# Reshaping a nanobody against the potassium uptake protein TrkA

The surface covered by this nanobody lay on TrkA, a Trk system potassium uptake protein from Micrococcaceae. It consisted mostly of loops, with a few helical residues, and mixed acidic, aromatic and aliphatic side chains.

The target sequence, possibly a single domain: MDVAVSTPRLMTALVEEAVEVGDVVRLLTLQAGGATLVEYTVPEDHPVIGYRVDHVQWPTDTVLTAILRDGAPIAPSADVVLEGSDELFFITTIAGEDQIRALFA

The starting nanobody: QVQLQESGGGSVQAGGSLRLSCVASGSDNGRVATDWYRQAPGKQRELVAGIHKFAPPIYGDFVKGRFTISRDNAKNTVYLQMDSLKPEDTAVYYCAAWVPTSERKWKKYWGHGTQVTVSS

Computed backbone of the complex, before any changes:
Amino acid sequence: MDVAVSTPRLMTALVEEAVEVGDVVRLLTLQAGGATLVEYTVPEDHPVIGYRVDHVQWPTDTVLTAILRDGAPIAPSADVVLEGSDELFFITTIAGEDQIRALFA
Amino acid sequence: QVQLQESGGGSVQAGGSLRLSCVASGSDNGRVATDWYRQAPGKQRELVAGIHKFAPPIYGDFVKGRFTISRDNAKNTVYLQMDSLKPEDTAVYYCAAWVPTSERKWKKYWGHGTQVTVSS
């Protein structure tokens, strides 16, 4: 299988990820129209800081797939405590993006 | 300006109960999180309980089912019901709340604290 990540899509995702801390950024749209990969970078002064991953009510059609902290991947295990500047990665739906946005608003 | 006022503290014998209240004034209706902290003399402030729109209520490990946090949105009040109190629960209890500002920013406000004293 050829890896067919088009350069414009990759550049667009990187630019969007770099633009706004504290906003939901769509990185990829997964085929068949139902799912997206999105990112949310936790602001330094956000109420979620100090909460464990398993204590957050993530939207039902949403999976927290990874956390980046200081450039290193952290598995989103139940006992991981969220920190400012954590980059949270989700597989979700278009409706789930809005629910993530509302969750962190 | 948001102001938080704690009440309901006092002295009680071990095994007793108290209910703390945290009333917010001056806030818009956008308060997203309220926590109770406590600080005993010579110790660092520690989380007792939190109620947030993004999570079920949480409790510090030392609570072990003895305390219950709840919220009455109509009264802008968060309660901490403390049952089966122990002398080690003696501390000043502080209410803290996070309020969103006009952007992707939040501000944390603290109350003045209310003393809880549990005698053996």

All structures and outcomes here were computed, and none was checked by experiment. Numbering is sequential along each chain, with no antibody scheme applied. Mutations were always in the nanobody, and each variant was compared with the parent sequence, the best design up to that point.

## 1. His52 to Met and Pro56 to Leu

His52 to Met and Pro56 to Leu, both in CDR2, were predicted to boost binding greatly, and the variant became the parent sequence. The starting design had no reliable placement on TrkA. Now Met52 lay against the target's Val48 and Tyr51, with a backbone hydrogen bond to the latter, while Leu56 rested on the target's His55 and paired with it backbone to backbone. Replacing proline frees a backbone NH, which may have allowed that pairing, although neither mutation was tested alone.

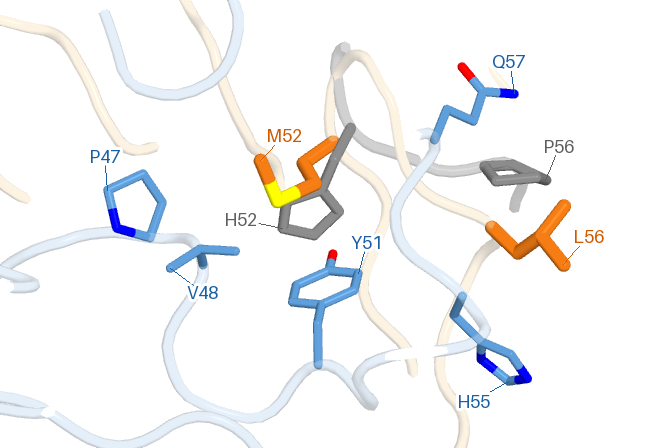
His52 to Met and Pro56 to Leu near the target's Val48, Tyr51 and His55, with old side chains gray, new ones orange and target residues blue. Dashes in these pictures mark polar contacts in a single prediction; a bond that most other predictions lack is treated as absent in the text.

## 2. Ile58 to Tyr and Trp106 to Arg

The calculation strongly disfavored Ile58 to Tyr in CDR2 with Trp106 to Arg in CDR3. Ile58 had touched the target's Tyr51, and Trp106 had spread across its Pro43, His46, Pro47 and Ala105. The variant could no longer be docked with confidence and was dropped. Arginine is probably a poor substitute for a broad ring on that patch, but the tyrosine may also have been responsible.

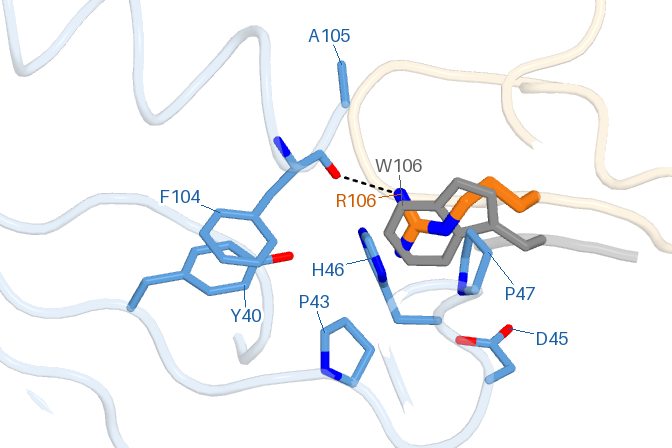
Trp106 to Arg beside the target's Pro43, His46, Pro47 and Ala105.

## 3. Met52 to Asp and Ile58 to Tyr

With Met52 to Asp and Ile58 to Tyr, the nanobody was far less likely to bind, by the model, so the parent sequence stayed. Both original side chains had leaned on the target's Tyr51, and without them no convincing complex emerged. A carboxylate would be costly to bury beside the target's Val48, though Tyr58, present in both this variant and the previous one, remained a suspect too.

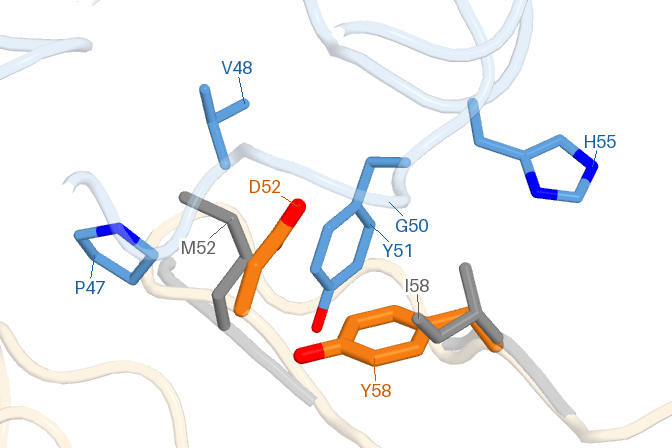
Ile58 to Tyr and Met52 to Asp, laid onto the earlier design's pose, near the target's Val48 and Tyr51.

## 4. Val32 to Lys and Ala33 to Pro

In CDR1, Val32 to Lys and Ala33 to Pro were predicted to be helpful and were carried forward. Val32 had only grazed the target's Pro47 and Ala105, and Lys32 found no lasting partner. Pro33 sat on the target's Pro47, as alanine had. In CDR3, Trp98 reached the target's His46, Trp106 left its Pro43, and Glu103 came close to its like-charged Asp23. These mixed changes did not explain the gain; proline may have stiffened the loop.

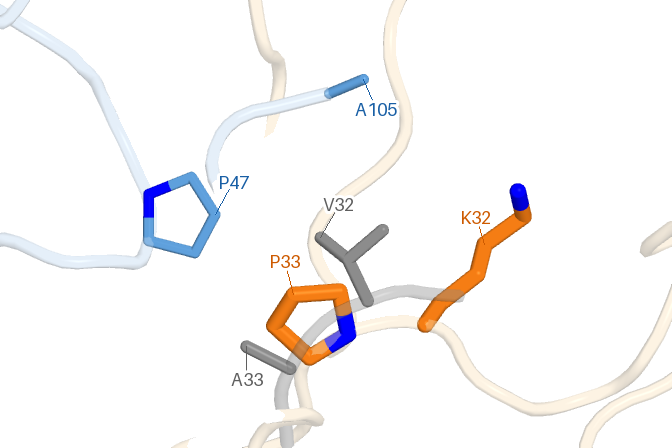
Ala33 to Pro and Val32 to Lys beside the target's Pro47 and Ala105.

## 5. Met52 to Ala and Arg104 to Asn

Met52 to Ala with Arg104 to Asn was predicted to be harmless but no improvement, and was not kept. Ala52 lost the target's Val48 and only brushed its Tyr51, while the nanobody's Ile51 lost its backbone bond to that tyrosine. However, the nanobody's Phe54 settled against the target's Pro47, Val48 and Tyr51, perhaps compensating. In CDR3, Asn104 gave up arginine's salt bridges to the target's Glu20 and Asp23 and bonded to the backbone of its Gly22.

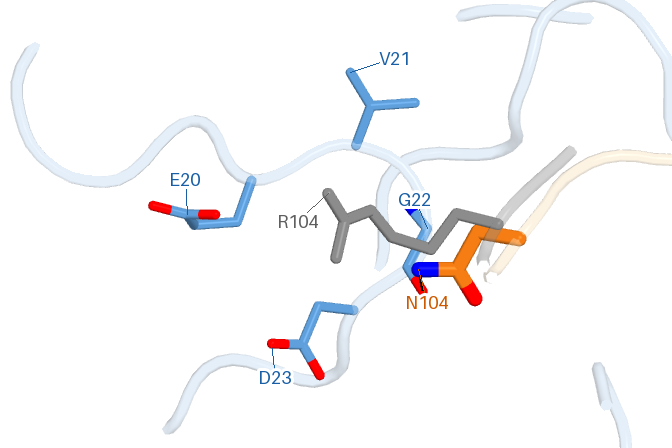
Arg104 to Asn beside the target's Glu20, Val21, Gly22 and Asp23.

## 6. Ala55 to Val and Lys105 to Arg

The calculation favored Ala55 to Val in CDR2 with Lys105 to Arg in CDR3, making this the new parent sequence. Val55 kept alanine's contacts with the target's Tyr51 and Val56 and added its His55. Where lysine had made no persistent contact, Arg105 formed a salt bridge with the target's Asp45. The nanobody's Glu103 also drew away from the target's Asp23, and Trp98 left its His46. Fuller packing and better charge pairing were both plausible causes.

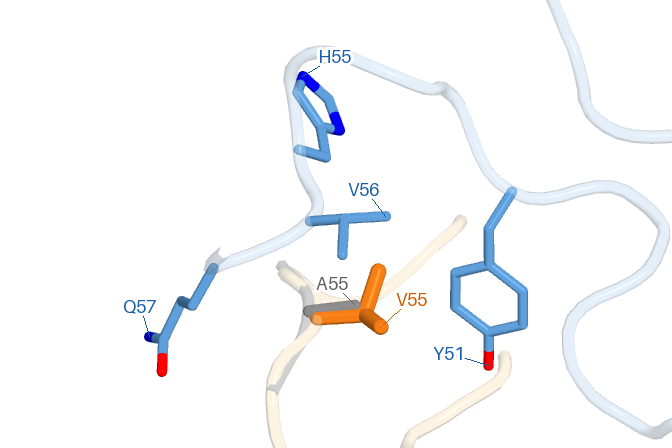
Ala55 to Val among the target's Tyr51, His55, Val56 and Gln57.

## 7. Met52 to Arg and Phe54 to Trp

Met52 to Arg and Phe54 to Trp were predicted to diminish binding sharply and were discarded. Met52 had covered the target's Val48 and Tyr51, while Phe54 had touched its Leu103 and paired with the backbone of its Gln57. The model found no dependable pose for the variant. A charge on a hydrophobic patch, an oversized ring, or both could have displaced CDR2.

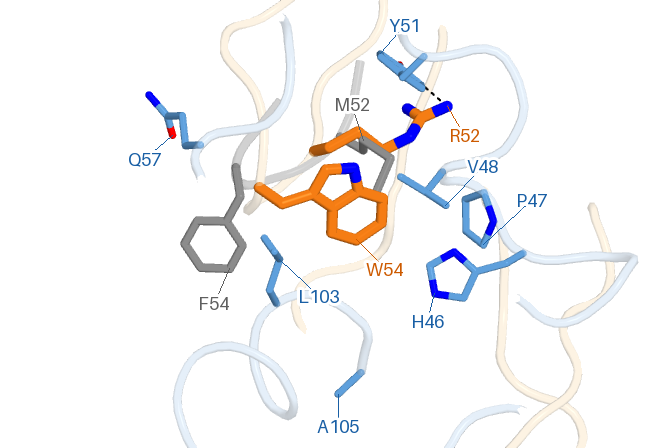
Phe54 to Trp and Met52 to Arg near the target's Val48, Tyr51, Gln57 and Leu103.

## 8. Leu56 to Gly and Arg104 to Gly

Combining Leu56 to Gly with Arg104 to Gly was predicted to be very harmful, and the parent sequence stood. Gly56 kept the backbone bond to the target's His55 but had no side chain to lay against it. Gly104 lost the salt bridges to the target's Glu20 and Asp23. Elsewhere, Met52 shifted from the target's Val48 to its Pro47, Arg105 lost its salt bridge to the target's Asp45, and Glu103 again approached the target's Asp23.

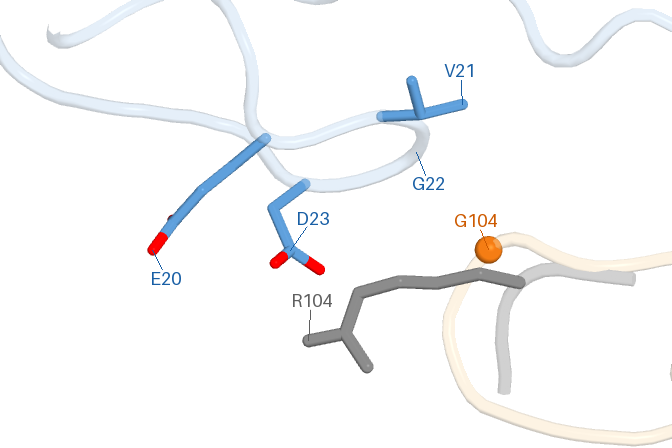
Arg104 to Gly beside the target's Glu20, Gly22 and Asp23.

## 9. Arg104 to Gly

On its own, Arg104 to Gly left predicted binding about the same and was not adopted. The salt bridges to the target's Glu20 and Asp23 vanished again, leaving only a glancing contact with its Pro43. Such bridges may gain little once the cost of shedding water is paid, which also fitted the tolerance of asparagine here. The damage in variant 8 therefore pointed to Leu56 to Gly, alone or in combination, perhaps through lost packing or a looser backbone.

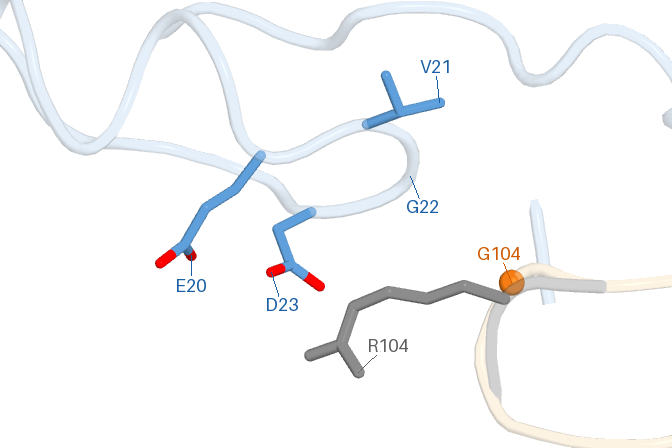
Arg104 to Gly alone, with the target's Glu20, Val21, Gly22 and Asp23.

## 10. Leu56 to Ile and Arg105 to Ile

Leu56 to Ile with Arg105 to Ile made binding much less likely, by the model, and was set aside. Ile56 preserved both the backbone bond and the packing with the target's His55, whereas Ile105 lost the salt bridge to its Asp45 and made no stable contact. That lost charge pair was the more visible explanation, but isoleucine's branching next to the backbone might also have strained CDR2.

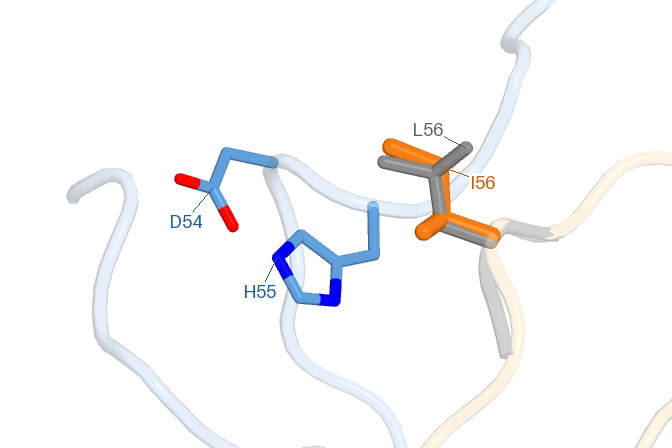
Leu56 to Ile beside the target's Asp54 and His55.

## 11. Gly50 to Ala and Ile51 to Phe

The CDR2 pair Gly50 to Ala and Ile51 to Phe was heavily disfavored by the calculation and went no further. As in the parent sequence, the nanobody's residue 50 skimmed the target's Tyr51 and its residue 51 made a backbone hydrogen bond to it. The contacts thus offered no explanation. The added bulk may have disturbed the nanobody's own packing at the base of the loop.

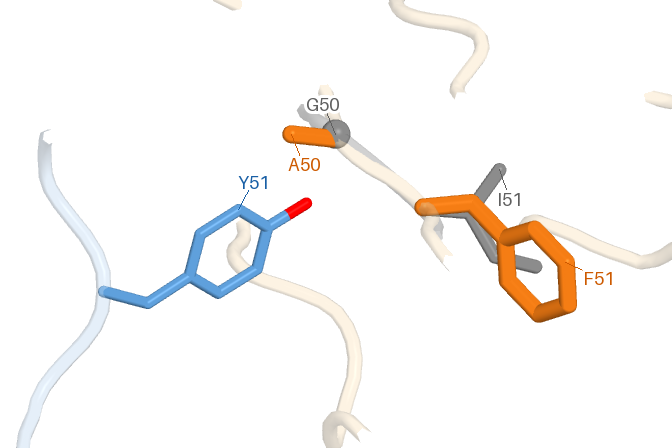
Ile51 to Phe and Gly50 to Ala beside the target's Tyr51.

## 12. Trp106 to Phe

Trp106 to Phe was predicted to be essentially neutral, so tryptophan was retained. Phenylalanine still covered the target's His46, Pro47 and Ala105 and kept the backbone hydrogen bond to its Asp45, losing only the packing against that aspartate. A smaller aromatic ring apparently sufficed.

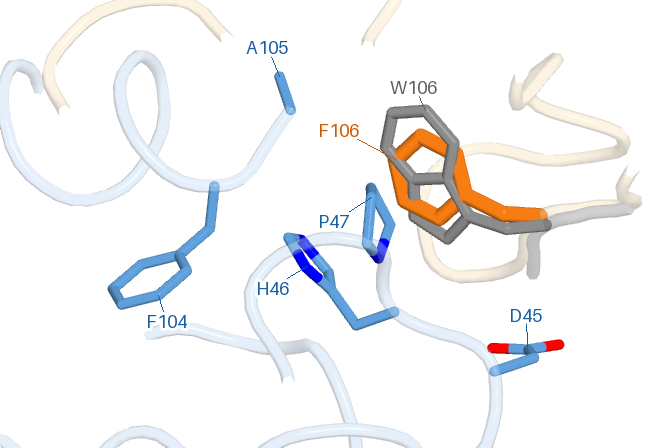
Trp106 to Phe against the target's Asp45, His46, Pro47 and Ala105.

## 13. Gly50 to Trp and Val55 to Thr

For Gly50 to Trp with Val55 to Thr, the model predicted severely diminished binding, and neither was kept. The nanobody's Gly50 had lain at the edge of the target's Tyr51, and Val55 had nestled among the target's Tyr51, His55 and Val56. The variant had no credible binding pose. Tryptophan may not have fitted where glycine stood, and threonine would have brought a hydroxyl into a largely nonpolar contact.

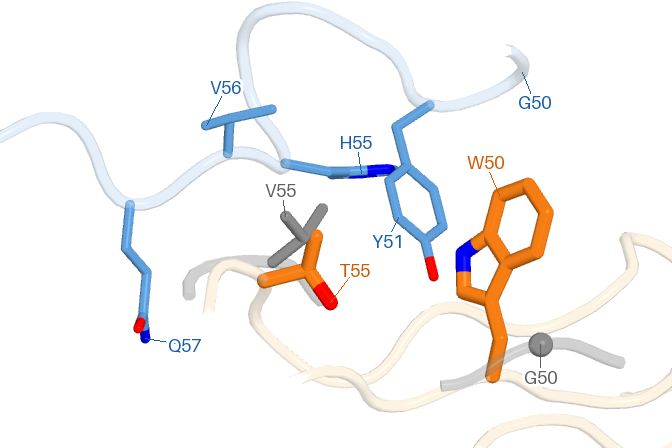
Val55 to Thr and Gly50 to Trp near the target's Tyr51, His55 and Val56.

## 14. Lys53 to Arg and Trp98 to Glu

Lys53 to Arg in CDR2 and Trp98 to Glu in CDR3 were together predicted to be markedly harmful, leaving the parent sequence unchanged. Lys53 had hydrogen bonded to the backbone of the target's Ala102 and Ala105, at its C-terminal end, whereas arginine scarcely reached the former. Glu98 still touched the target's Pro47, but offered a carboxylate in place of an aromatic face. Either loss could have accounted for the result.

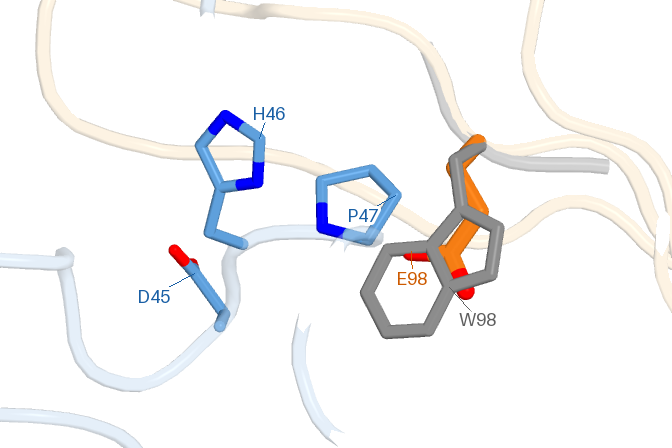
Trp98 to Glu beside the target's Asp45, His46 and Pro47.

## 15. Ile58 to Arg

Ile58 to Arg was predicted to boost binding, and it entered the parent sequence. Isoleucine had simply packed against the target's Tyr51. Arginine kept that contact, extended it to the target's Gly50, and hydrogen bonded to the backbone of the target's Ile49 and Gly50. Its long stem and terminal donors probably suited a loop offering both a ring and exposed carbonyls, something tyrosine could not match.

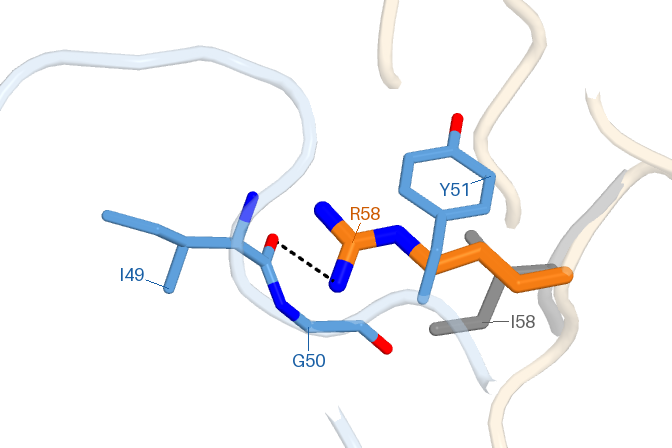
Ile58 to Arg beside the target's Ile49, Gly50 and Tyr51.

## 16. Pro33 to Arg

The calculation disfavored Pro33 to Arg, and proline stayed. Arg33 kept the contact with the target's Pro47, reached its Tyr51 and bonded to the backbone of its Pro47 and Ile49. The nanobody's Lys32 also gained bonds to the target's Leu103 and Ala105. However, Arg58 lost its bond to the target's Ile49 and its packing on the target's Gly50, and the nanobody's Ile51 lost its bond to the target's Tyr51. The arginines seemed to compete for one loop, so new contacts displaced established ones.

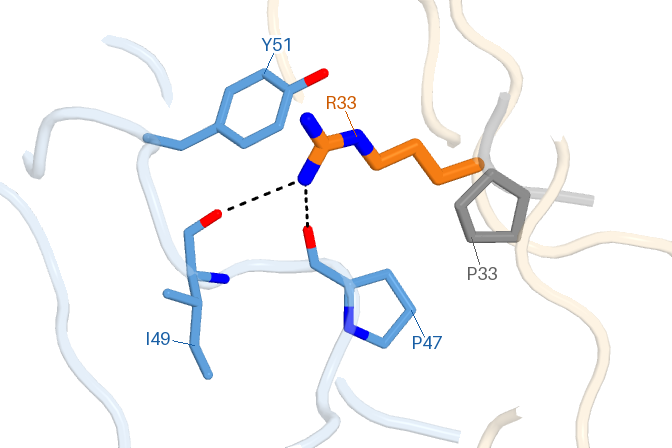
Pro33 to Arg beside the target's Pro47, Ile49 and Tyr51.

## 17. Asp35 to Met and Met52 to Leu

With Asp35 to Met in CDR1 and Met52 to Leu, the nanobody was less likely to bind, by the model, and the pair was rejected. Met35 packed against the target's Tyr51, which aspartate had hardly touched, and Leu52 added the target's Pro47 to methionine's contacts. Yet Ile51 and Arg58 of the nanobody again lost their hydrogen bonds to the target's Tyr51 and Ile49, respectively. The extra packing may have nudged CDR2 out of position.

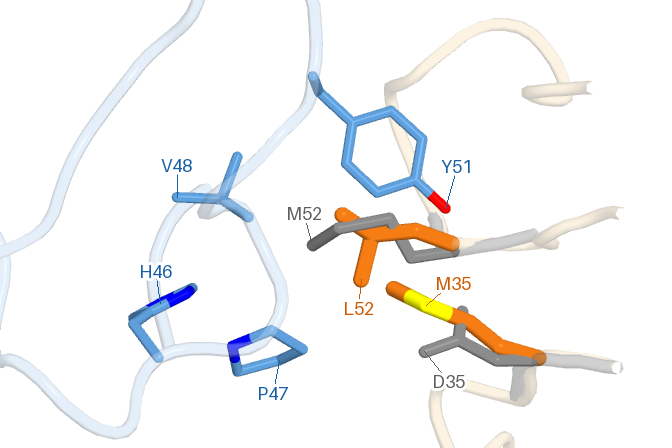
Met52 to Leu and Asp35 to Met near the target's Pro47, Val48 and Tyr51.

## What this target wants from a binder

Variant 15 was the best overall, with a confidently modelled interface and far better predicted binding than the start. It carried Lys32, Pro33, Met52, Val55, Leu56, Arg58 and Arg105.

The final sequence: QVQLQESGGGSVQAGGSLRLSCVASGSDNGRKPTDWYRQAPGKQRELVAGIMKFVLPRYGDFVKGRFTISRDNAKNTVYLQMDSLKPEDTAVYYCAAWVPTSERRWKKYWGHGTQVTVSS

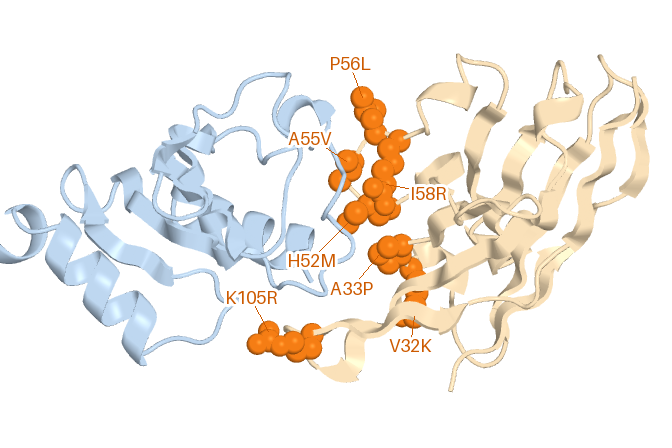
The final complex, with the target pale blue, the nanobody pale orange and side chains that differ from the start shown as orange spheres.

The predictions favored an interface centered on the target's Asp45 to Gln57, with CDR2 doing much of the work. The nanobody's Ile51, Phe54 and Leu56 made backbone hydrogen bonds to the target's Tyr51, Gln57 and His55. Around them, the model preferred moderate nonpolar side chains: Met52, Val55 and Leu56, although alanine was tolerated at 52 in one pairing. Arg58 and Lys53 supplied donors to the target's backbone, and Arg58 was the only gain traced to a single mutation.

Beside CDR2, the predictions favored covering the target's Pro47 with Pro33, Trp98 and an aromatic residue at 106, either tryptophan or phenylalanine. Arginine at 105, facing the target's Asp45, appeared useful, whereas the salt bridges from position 104 were dispensable.

The calculations argued against arginine at 33 and glycine at 56. On evidence from paired mutations only, they also discouraged charges at 52, 98 or 106, tyrosine at 58, and extra bulk at 50, 51 or 54. Added contacts were not favored when they cost CDR2 its hydrogen bonds to the target's Ile49 and Tyr51.